Target, precorrin-2 dehydrogenase from Mammaliicoccus: MYPIQLNLKGKHVVIIAGGKIAWRKFSKLKSEPCSIDVIAREFHEHFDTIQLTKHICLIQVDYQREHIAHADLIIIATNQPEK

Starting nanobody, numbered sequentially along the chain: EVQLQASGGGLVQAGGSLRLSCAASGRTDDIAATAWFRQAPGKEREFVTAIPLVSGSASYTDSVKGRFTISRDNAKNTVYLEMNSLKPEDTAVYYCATMEVGKILLLYNGKEYDYWGQGTQVTVSS

Predicted structure:
């Protein structure tokens, strides 16, 4: 396995969607020294278990292009099929 | 515990630009997000834009997308609204508001915001 070293200190991560896939991605990132925004209209109930801080934000809103304008890492966690 | 001072309003011609400032003082460490709302004469207050202060992932109402830009300077505890391509329908009193850490950010709902500034008048003439 080729190791990829990611230094997330001081970085901004945006996760698009709030479902089970988003939860798995968030769970792997929540211990990293980064800020995380999860942008969704709805959040899976697992998100009720986290402590919200100024570095971990759940934002209940329709997606907008501006949500990723300052992101260092963007995770698209939707399972909506393309038409 | 948080005091907000909105400033920068004025009279401008259609197509012009203004920059609003929202300076926060007091217990500013607990602020999760800052928003701008506006209220035109005879209308209900409406959401314009918001920014989570750490990440900077701004949200905008549809009518201002591409024309307005929200930004922050965390060292000065100040949030800015750059307003370009102003239209007469942008005429309103603009209010800044803050939401505390610890809850899901329901950006559009004014009842979720804990502290409010007094407001600054923006007037756009034809």
């Amino acid at each position: 396995m080729y190791p990829i070293q990611l230094n997330l200190k001081g970085k901004h991560v945006v996760i698009i969607a709030g479902g089970k896939i988003a939860w798995r991605k968030f769970s792997k990132l929540k211990s990293e020294p980064c800020s995380i925004d999860v942008i969704a209209r709805e959040f899976h109930e697992h998100f009720d278990t986290i402590q919200l801080t100024k570095h971990i934000c759940l934002i209940q809103v329709d997606y907008q292009r501006e949500h990723i304008a300052h992101a260092d890492l963007i995770i698209i966690a939707t399972n909506q099929p393309e038409k | 515990e948080v005091q907000l001072q909105a400033s920068g309003g004025g009279l401008v011609q259609a197509g012009g630009s203004l920059r609003l400032s929202c300076a926060a003082s007091g217990r500013t460490d607990d602020i999760a997000a800052t928003a701008w709302f506006r209220q035109a004469p005879g209308k209900e207050r409406e959401f314009v834009t918001a920014i989570p202060l750490v990440s900077g992932s701004a949200s905008y109402t549809d009518s201002v997308k591409g024309r307005f830009t929200i930004s922050r300077d965390n060292a000065k505890n100040t949030v800015y609204l750059e307003m370009n391509s102003l239209k007469p329908e942008d005429t309103a009193v603009y209010y800044c508001a803050t939401m505390e850490v610890g809850k899901i950010l329901l950006l559009y709902n004014g009842k979720e915001y804990d502290y409010w500034g007094q407001g600054t008048q923006v007037t756009v003439s034809s």

All structures and binding outcomes here were predicted by computation, not measured in experiments.

## Round 1: S59K

The CDR2 mutation S59K ranked worse than the starting design, which remained the baseline. Serine had hydrogen-bonded to target H67, whereas the lysine variant could not be placed reliably. A long, charged side chain may have fitted poorly where a short hydroxyl already reached.

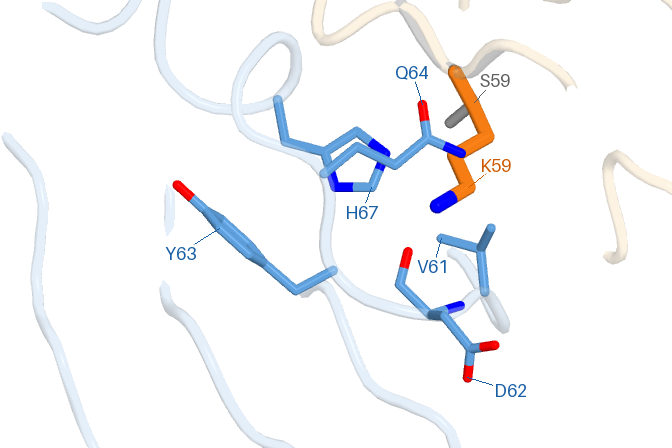
S59K overlaid on the baseline pose, with the old side chain gray, the new one orange and target residues including Q64 and H67 blue. Each close-up shows one of several predicted models, with close polar atoms joined by dashes; the description keeps to bonds found in a majority of the models.

## Round 2: S57T, A58S, I104Y

Predicted binding was weaker with S57T, A58S and I104Y together. Binder S57 had hydrogen-bonded to target D37 and the H67 backbone, binder A58 had made only glancing contact, and binder I104 had rested against target F43 and L58. The variant's pose was uncertain, and no single mutation could be blamed.

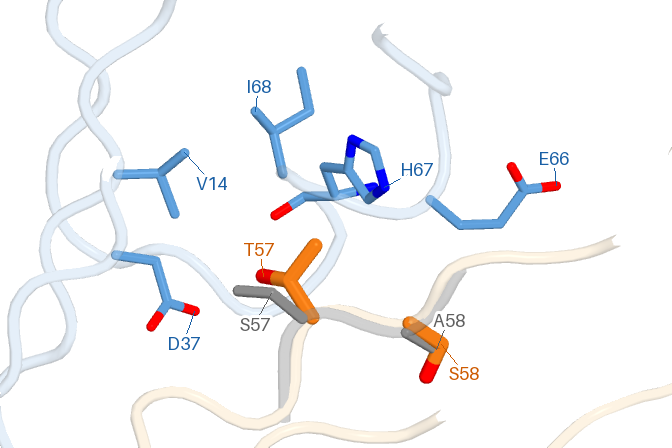
S57T and A58S overlaid on the baseline pose, near target D37, E66 and H67.

## Round 3: I104L

On its own, I104L in CDR3 was predicted to be damaging. Isoleucine had packed against target F43 and L58, and leucine gave no dependable pose. Since the two are alike in size and hydrophobicity, shape probably mattered here.

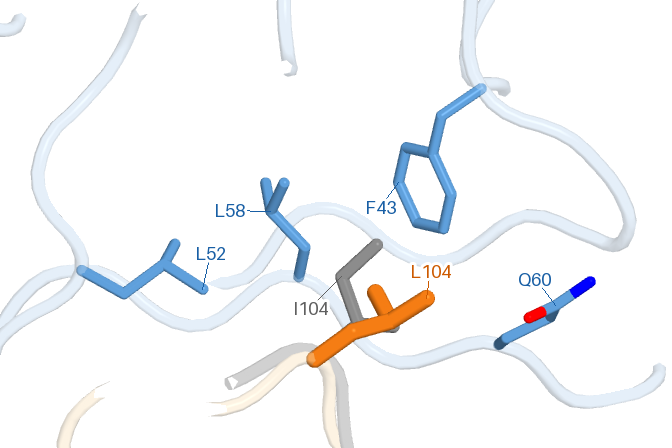
I104L beside target F43 and L58.

## Round 4: A32V, P52I, K103R

The combination of A32V, P52I and K103R ranked far better and became the baseline. In CDR2, I52 packed against target I59, which proline had only grazed. V32 in CDR1 came into light contact with target T53, K54 and C57, while R103 in CDR3, like the lysine, just brushed target L52.

The backbone of binder D29 also gained a hydrogen bond to target K54, although binder S57 lost its bond to target D37 and its packing against H67. Better hydrophobic cover of I59 was a plausible contributor, but the mutations were not tested separately.

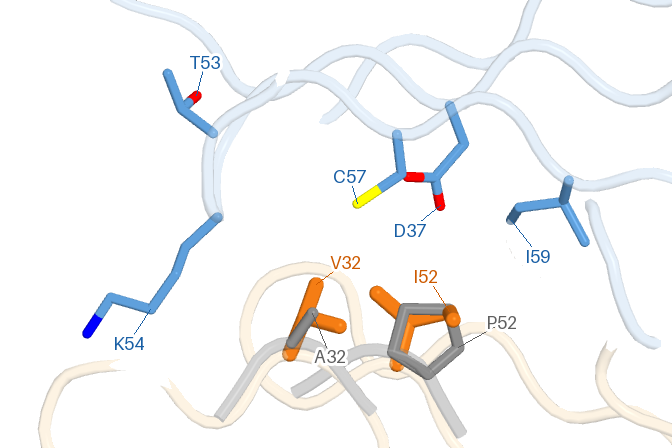
P52I and A32V with target T53, K54, C57 and I59.

## Round 5: S55L, R103K

With S55L and R103K, the nanobody was much less likely to bind, by the model. Binder S55 had touched target H12 and hydrogen-bonded to D37, while binder R103 had made little contact. No trustworthy pose emerged. Losing the hydroxyl beside an aspartate seemed the likelier cause, though the return to lysine could have contributed.

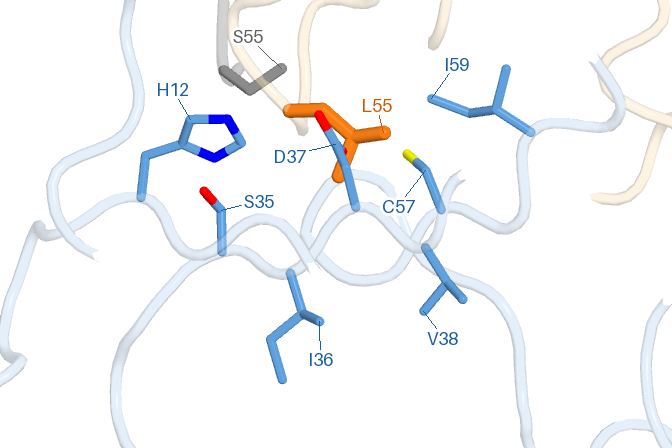
S55L overlaid on the baseline pose, near target H12 and D37.

## Round 6: S59N

S59N was inferior to the baseline by the score. Asparagine kept the hydrogen bond to target H67 and added packing against it, so the contacts did not explain the decline. Both replacements for this serine had been larger, suggesting a preference for a small residue.

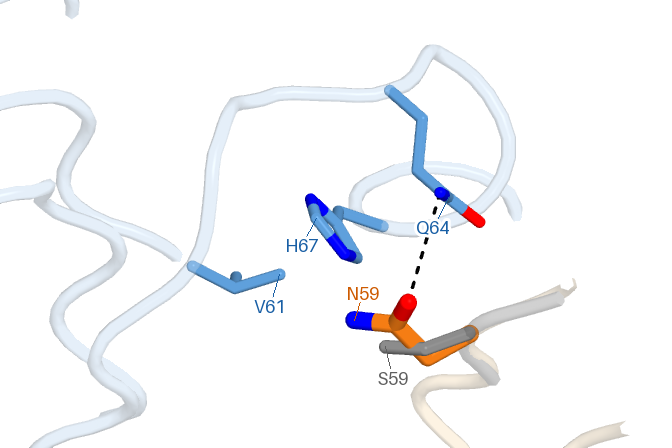
S59N beside target V61, Q64 and H67.

## Round 7: I52L, Y108K

Pairing I52L with Y108K made predicted binding far weaker. Binder I52 had covered target I59, and binder Y108 had packed against target V61 while hydrogen-bonding to Q64. The new pose was unresolved. Altered branching, the exchange of a ring for a charge, or both may have disturbed the fit along this hydrophobic stretch.

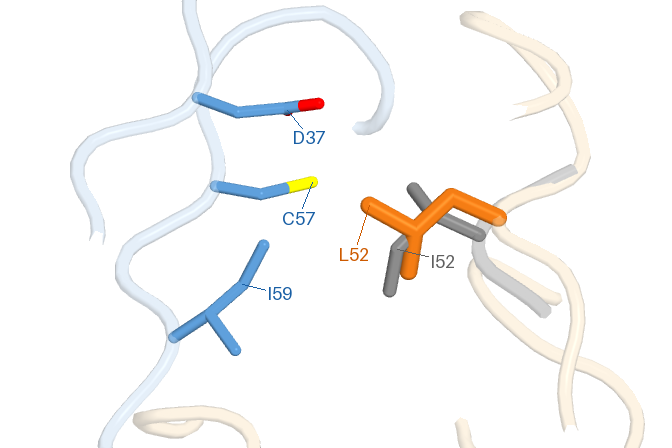
I52L with target D37, C57 and I59.

## Round 8: S57D, I104D

S57D and I104D were predicted to be severely damaging together. Binder S57 had bonded to the backbone of target H67, and binder I104 had lain against target F43 and L58. The variant had no reliable placement, but one carboxylate may have been repelled by target D37, and the other would be costly to bury against nonpolar side chains.

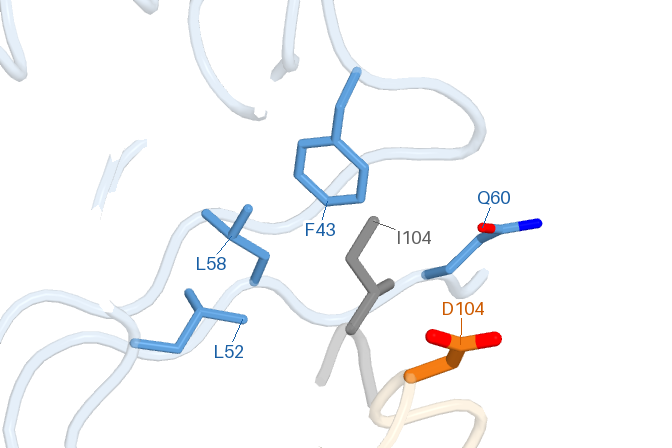
I104D overlaid on the baseline pose, near target F43 and L58.

## Round 9: V101I, L107A

The CDR3 pair V101I and L107A ranked far worse. Valine had contacted target T53 and K54, and leucine had packed against target I59. The new contacts could not be assigned. Alanine probably left I59 less covered, although crowding by the larger isoleucine was also possible.

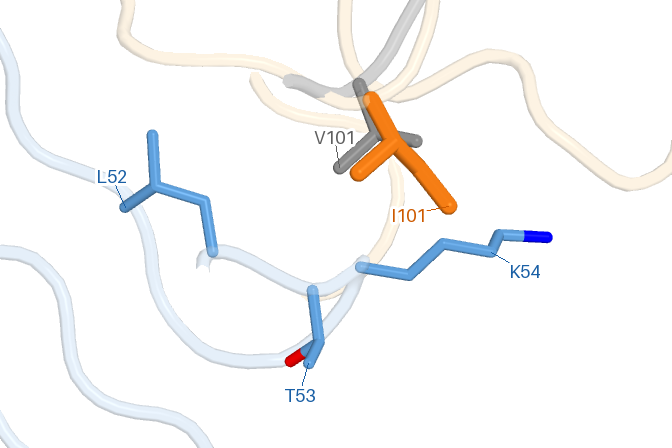
V101I beside target L52, T53 and K54.

## Round 10: R103Y, L105I, Y108L

Predicted binding fell sharply with R103Y, L105I and Y108L. Binder L105 had packed against target C57 and I59 while its backbone hydrogen-bonded to those of L58 and Q60, as neighbouring strands do. Binder R103 had skimmed target L52, and binder Y108 had engaged target V61 and Q64. With no credible pose, a disturbed strand pairing could not be distinguished from effects at the other two positions.

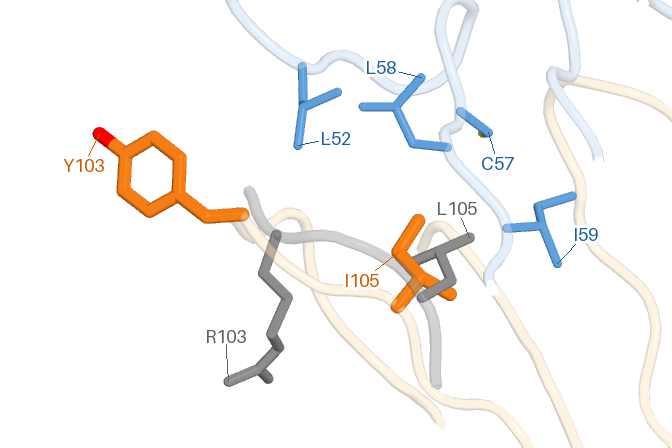
L105I and R103Y overlaid on the baseline pose, near target L52, C57, L58 and I59.

## Round 11: V54R, Y108K

V54R with Y108K was far inferior by the score. Binder V54 had sat against target K54 and H55, and binder Y108 against target V61 and Q64. The variant's position was uncertain. Arginine near a target lysine may have caused repulsion, but Y108K, shared with round 7, could also have accounted for the loss.

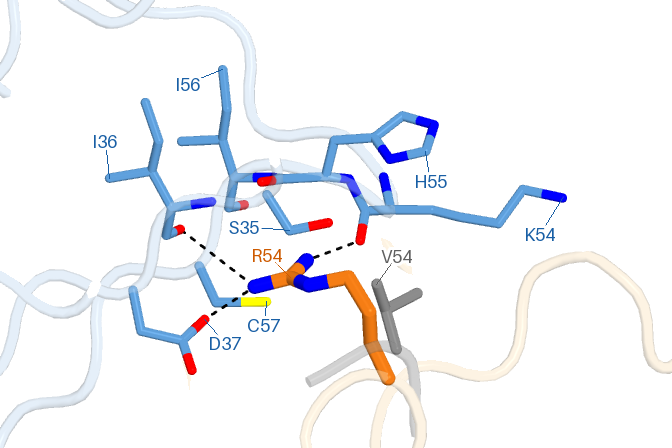
V54R with target D37, K54 and H55.

## Round 12: G102S, I104Y

G102S and I104Y were predicted to be advantageous, and both entered the baseline. Binder S102, like glycine, only grazed target L52. Binder Y104 kept the packing against target F43 and L58, reached F47, and hydrogen-bonded to the side chain and backbone of D48. Binder I52 and V101 gained packing against target C57 and L52, respectively, and binder R103 bonded to the backbone of target F47.

Tyrosine appeared to suit an aromatic patch with a polar rim, although its effect was not isolated from G102S. It had also been part of the losing combination in round 2, on a different background.

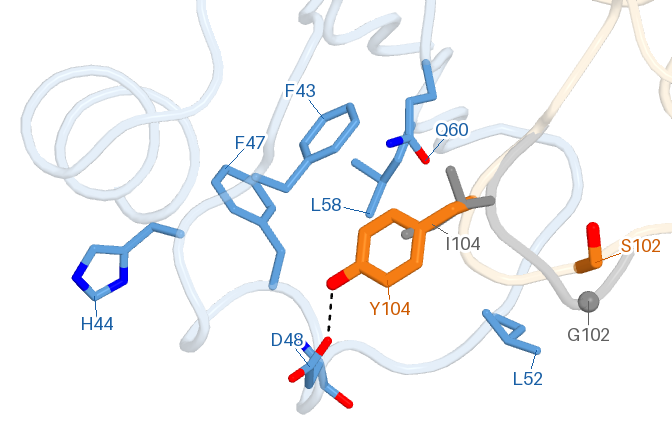
I104Y and G102S with target F43, F47, D48, L52 and L58.

## Round 13: L107V

L107V was predicted to be tolerated, ranking about level with the baseline, which kept leucine. Valine still packed against target I59, so a somewhat shorter hydrophobic side chain seemed sufficient.

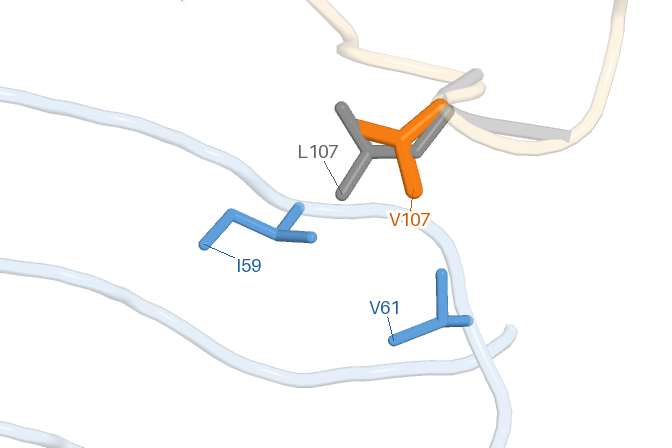
L107V beside target I59 and V61.

## Round 14: V32E, L105D

The variant carrying V32E and L105D ranked far worse. Binder V32 had lightly touched target K54 and C57, whereas binder L105 had packed along target C57, L58 and I59 and paired with the target backbone. No pose was well supported. A charge on that hydrophobic strand was the more obvious suspect, but V32E could not be cleared.

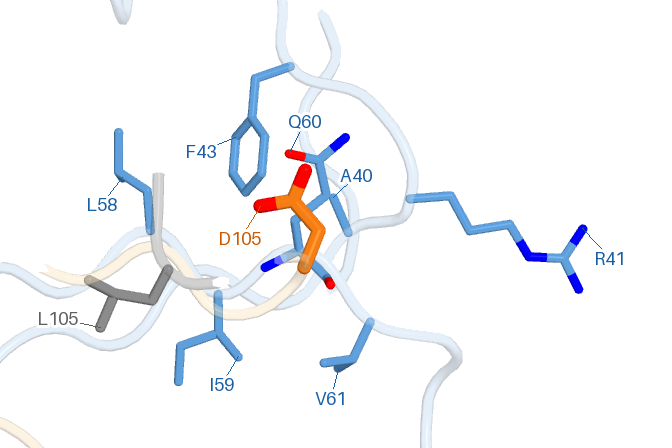
L105D overlaid on the baseline pose, near target L58, I59 and Q60.

## Round 15: S57T

Predicted binding was stronger with S57T alone, and it joined the baseline. Serine had bonded to the backbone of target H67, while threonine bonded to target D37 and packed against H67. Binder S55 gained contact with target H12, and binder I52 lost its contact with target C57. The added methyl group may have supplied packing while orienting the hydroxyl toward the aspartate, a benefit not apparent from the combination in round 2.

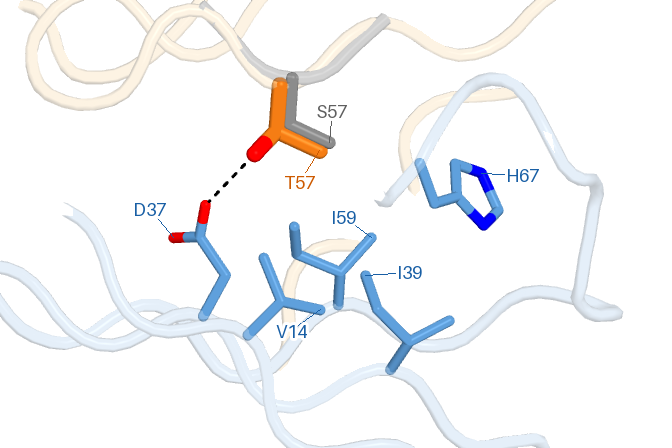
S57T with target D37 and H67.

## Round 16: L107I

L107I left predicted binding essentially unchanged and was not carried forward. Isoleucine kept the contact with target I59 and added V61, while binder I52 and Y108 picked up target C57 and V61, respectively. The extra contacts brought no evident advantage.

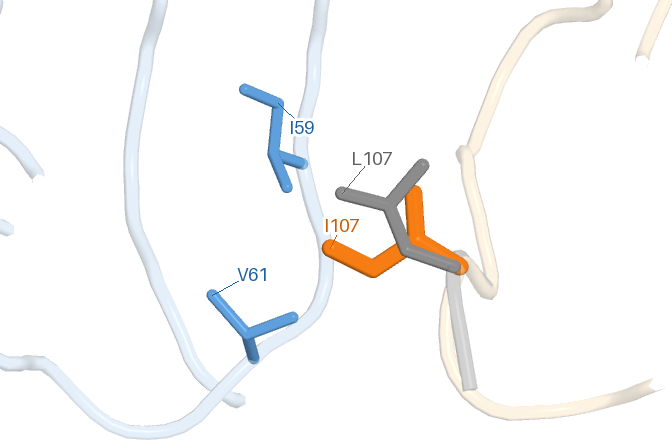
L107I beside target I59 and V61.

## Round 17: I52V, T57S, L106I

Together, I52V, T57S and L106I made the nanobody less likely to bind, by the model. Binder V52 packed against target C57 instead of I59. Binder S57 returned to the backbone of target H67, giving up the D37 bond and H67 packing, and binder S55 lost contact with target H12. Binder I106 touched target Q60 as leucine had. Undoing round 15 probably explained at least part of the decline.

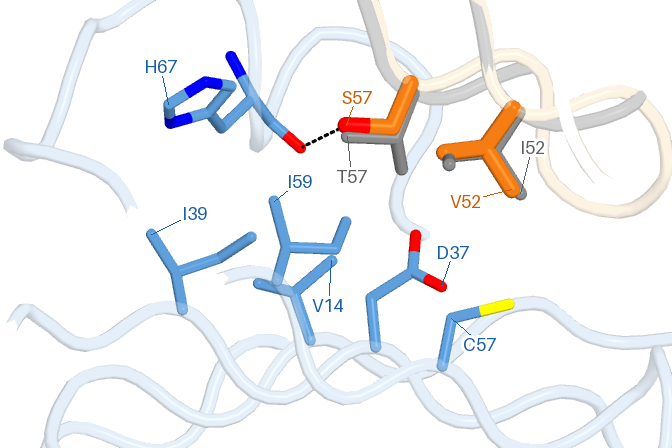
T57S and I52V with target D37, C57, I59 and H67.

## Round 18: T57S, L105M, L107D

T57S, L105M and L107D gave much weaker predicted binding. Threonine had engaged target D37 and H67, and both leucines had covered target I59. The variant could not be positioned with confidence. Aspartate beside I59 looked the harshest change, though all three may have contributed.

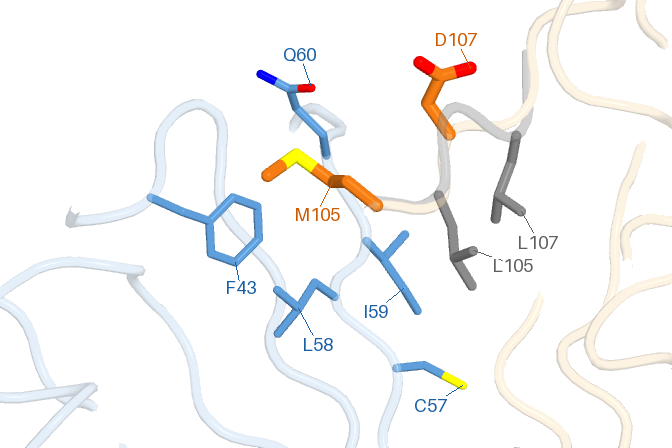
L105M and L107D with target C57, L58, I59 and Q60.

## Round 19: L107N

By itself, L107N ranked far worse than the baseline. Asparagine contacted target Q60 instead of I59. Binder V101 lost its packing against target L52, and binder R103 lost its bonds to the backbones of target F47 and D48. New contacts from binder I52, L105 and L106 did not compensate. As valine and isoleucine had been tolerated, position 107 appeared to need a hydrophobic side chain on I59, perhaps to hold the rest of CDR3 in place.

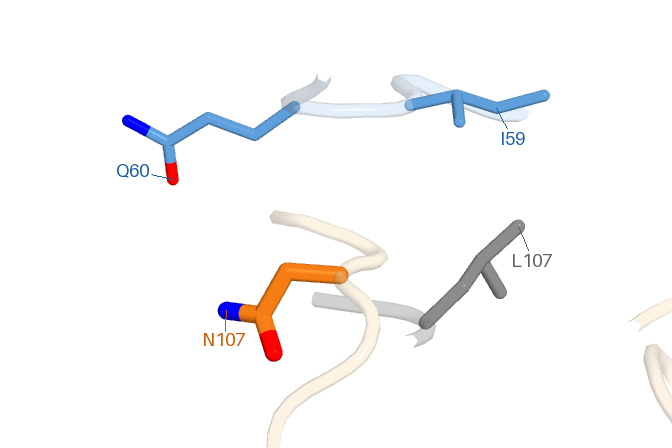
L107N beside target I59 and Q60.

## The resulting design

The best design was the baseline from round 15, which carried A32V, P52I, S57T, G102S, K103R and I104Y. It ranked far better than the start, and its interface was predicted with confidence.

Final sequence: EVQLQASGGGLVQAGGSLRLSCAASGRTDDIVATAWFRQAPGKEREFVTAIILVSGTASYTDSVKGRFTISRDNAKNTVYLEMNSLKPEDTAVYYCATMEVSRYLLLYNGKEYDYWGQGTQVTVSS

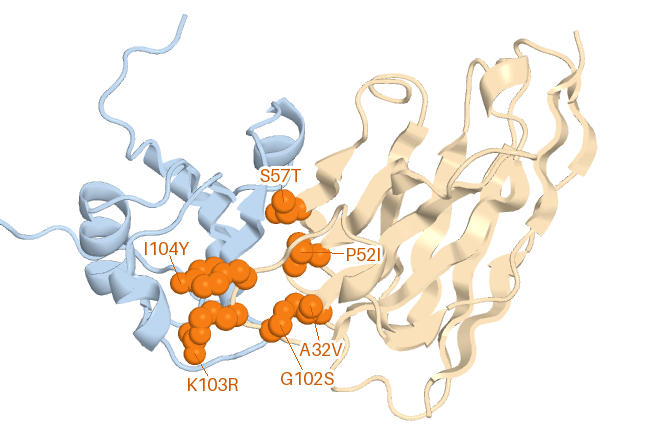
The whole final complex, with the target pale blue, the binder pale orange and side chains that differ from the start as orange spheres.

## What the target wanted

The predictions favored hydrophobic cover of the target strand around I59, supplied by binder I52, L105 and L107. Binder L105 also paired with the backbone of target L58 and Q60, and binder L106 packed against Q60. Leucine, valine and isoleucine served about equally at position 107. At 104, the best design used tyrosine to span target F43, F47 and L58 and bond to D48, while binder R103 bonded to the backbone of target F47, D48 and I50.

In CDR2, the predictions favored small hydroxyl side chains facing target D37 and H67: threonine at 57, serine at 59 and, less certainly, serine at 55. Binder V54, V101 and D29 engaged the target loop around K54, and framework Y60 and K65 met target Q64, though none of these was tested individually.

The clearest changes to avoid, each predicted to be damaging alone, were asparagine at 107, lysine or asparagine at 59, and leucine at 104. Every variant that put a charge at binder position 32, 54, 57, 104, 105, 107 or 108 ranked far worse, but each carried several mutations, so the cost at any one position remained uncertain.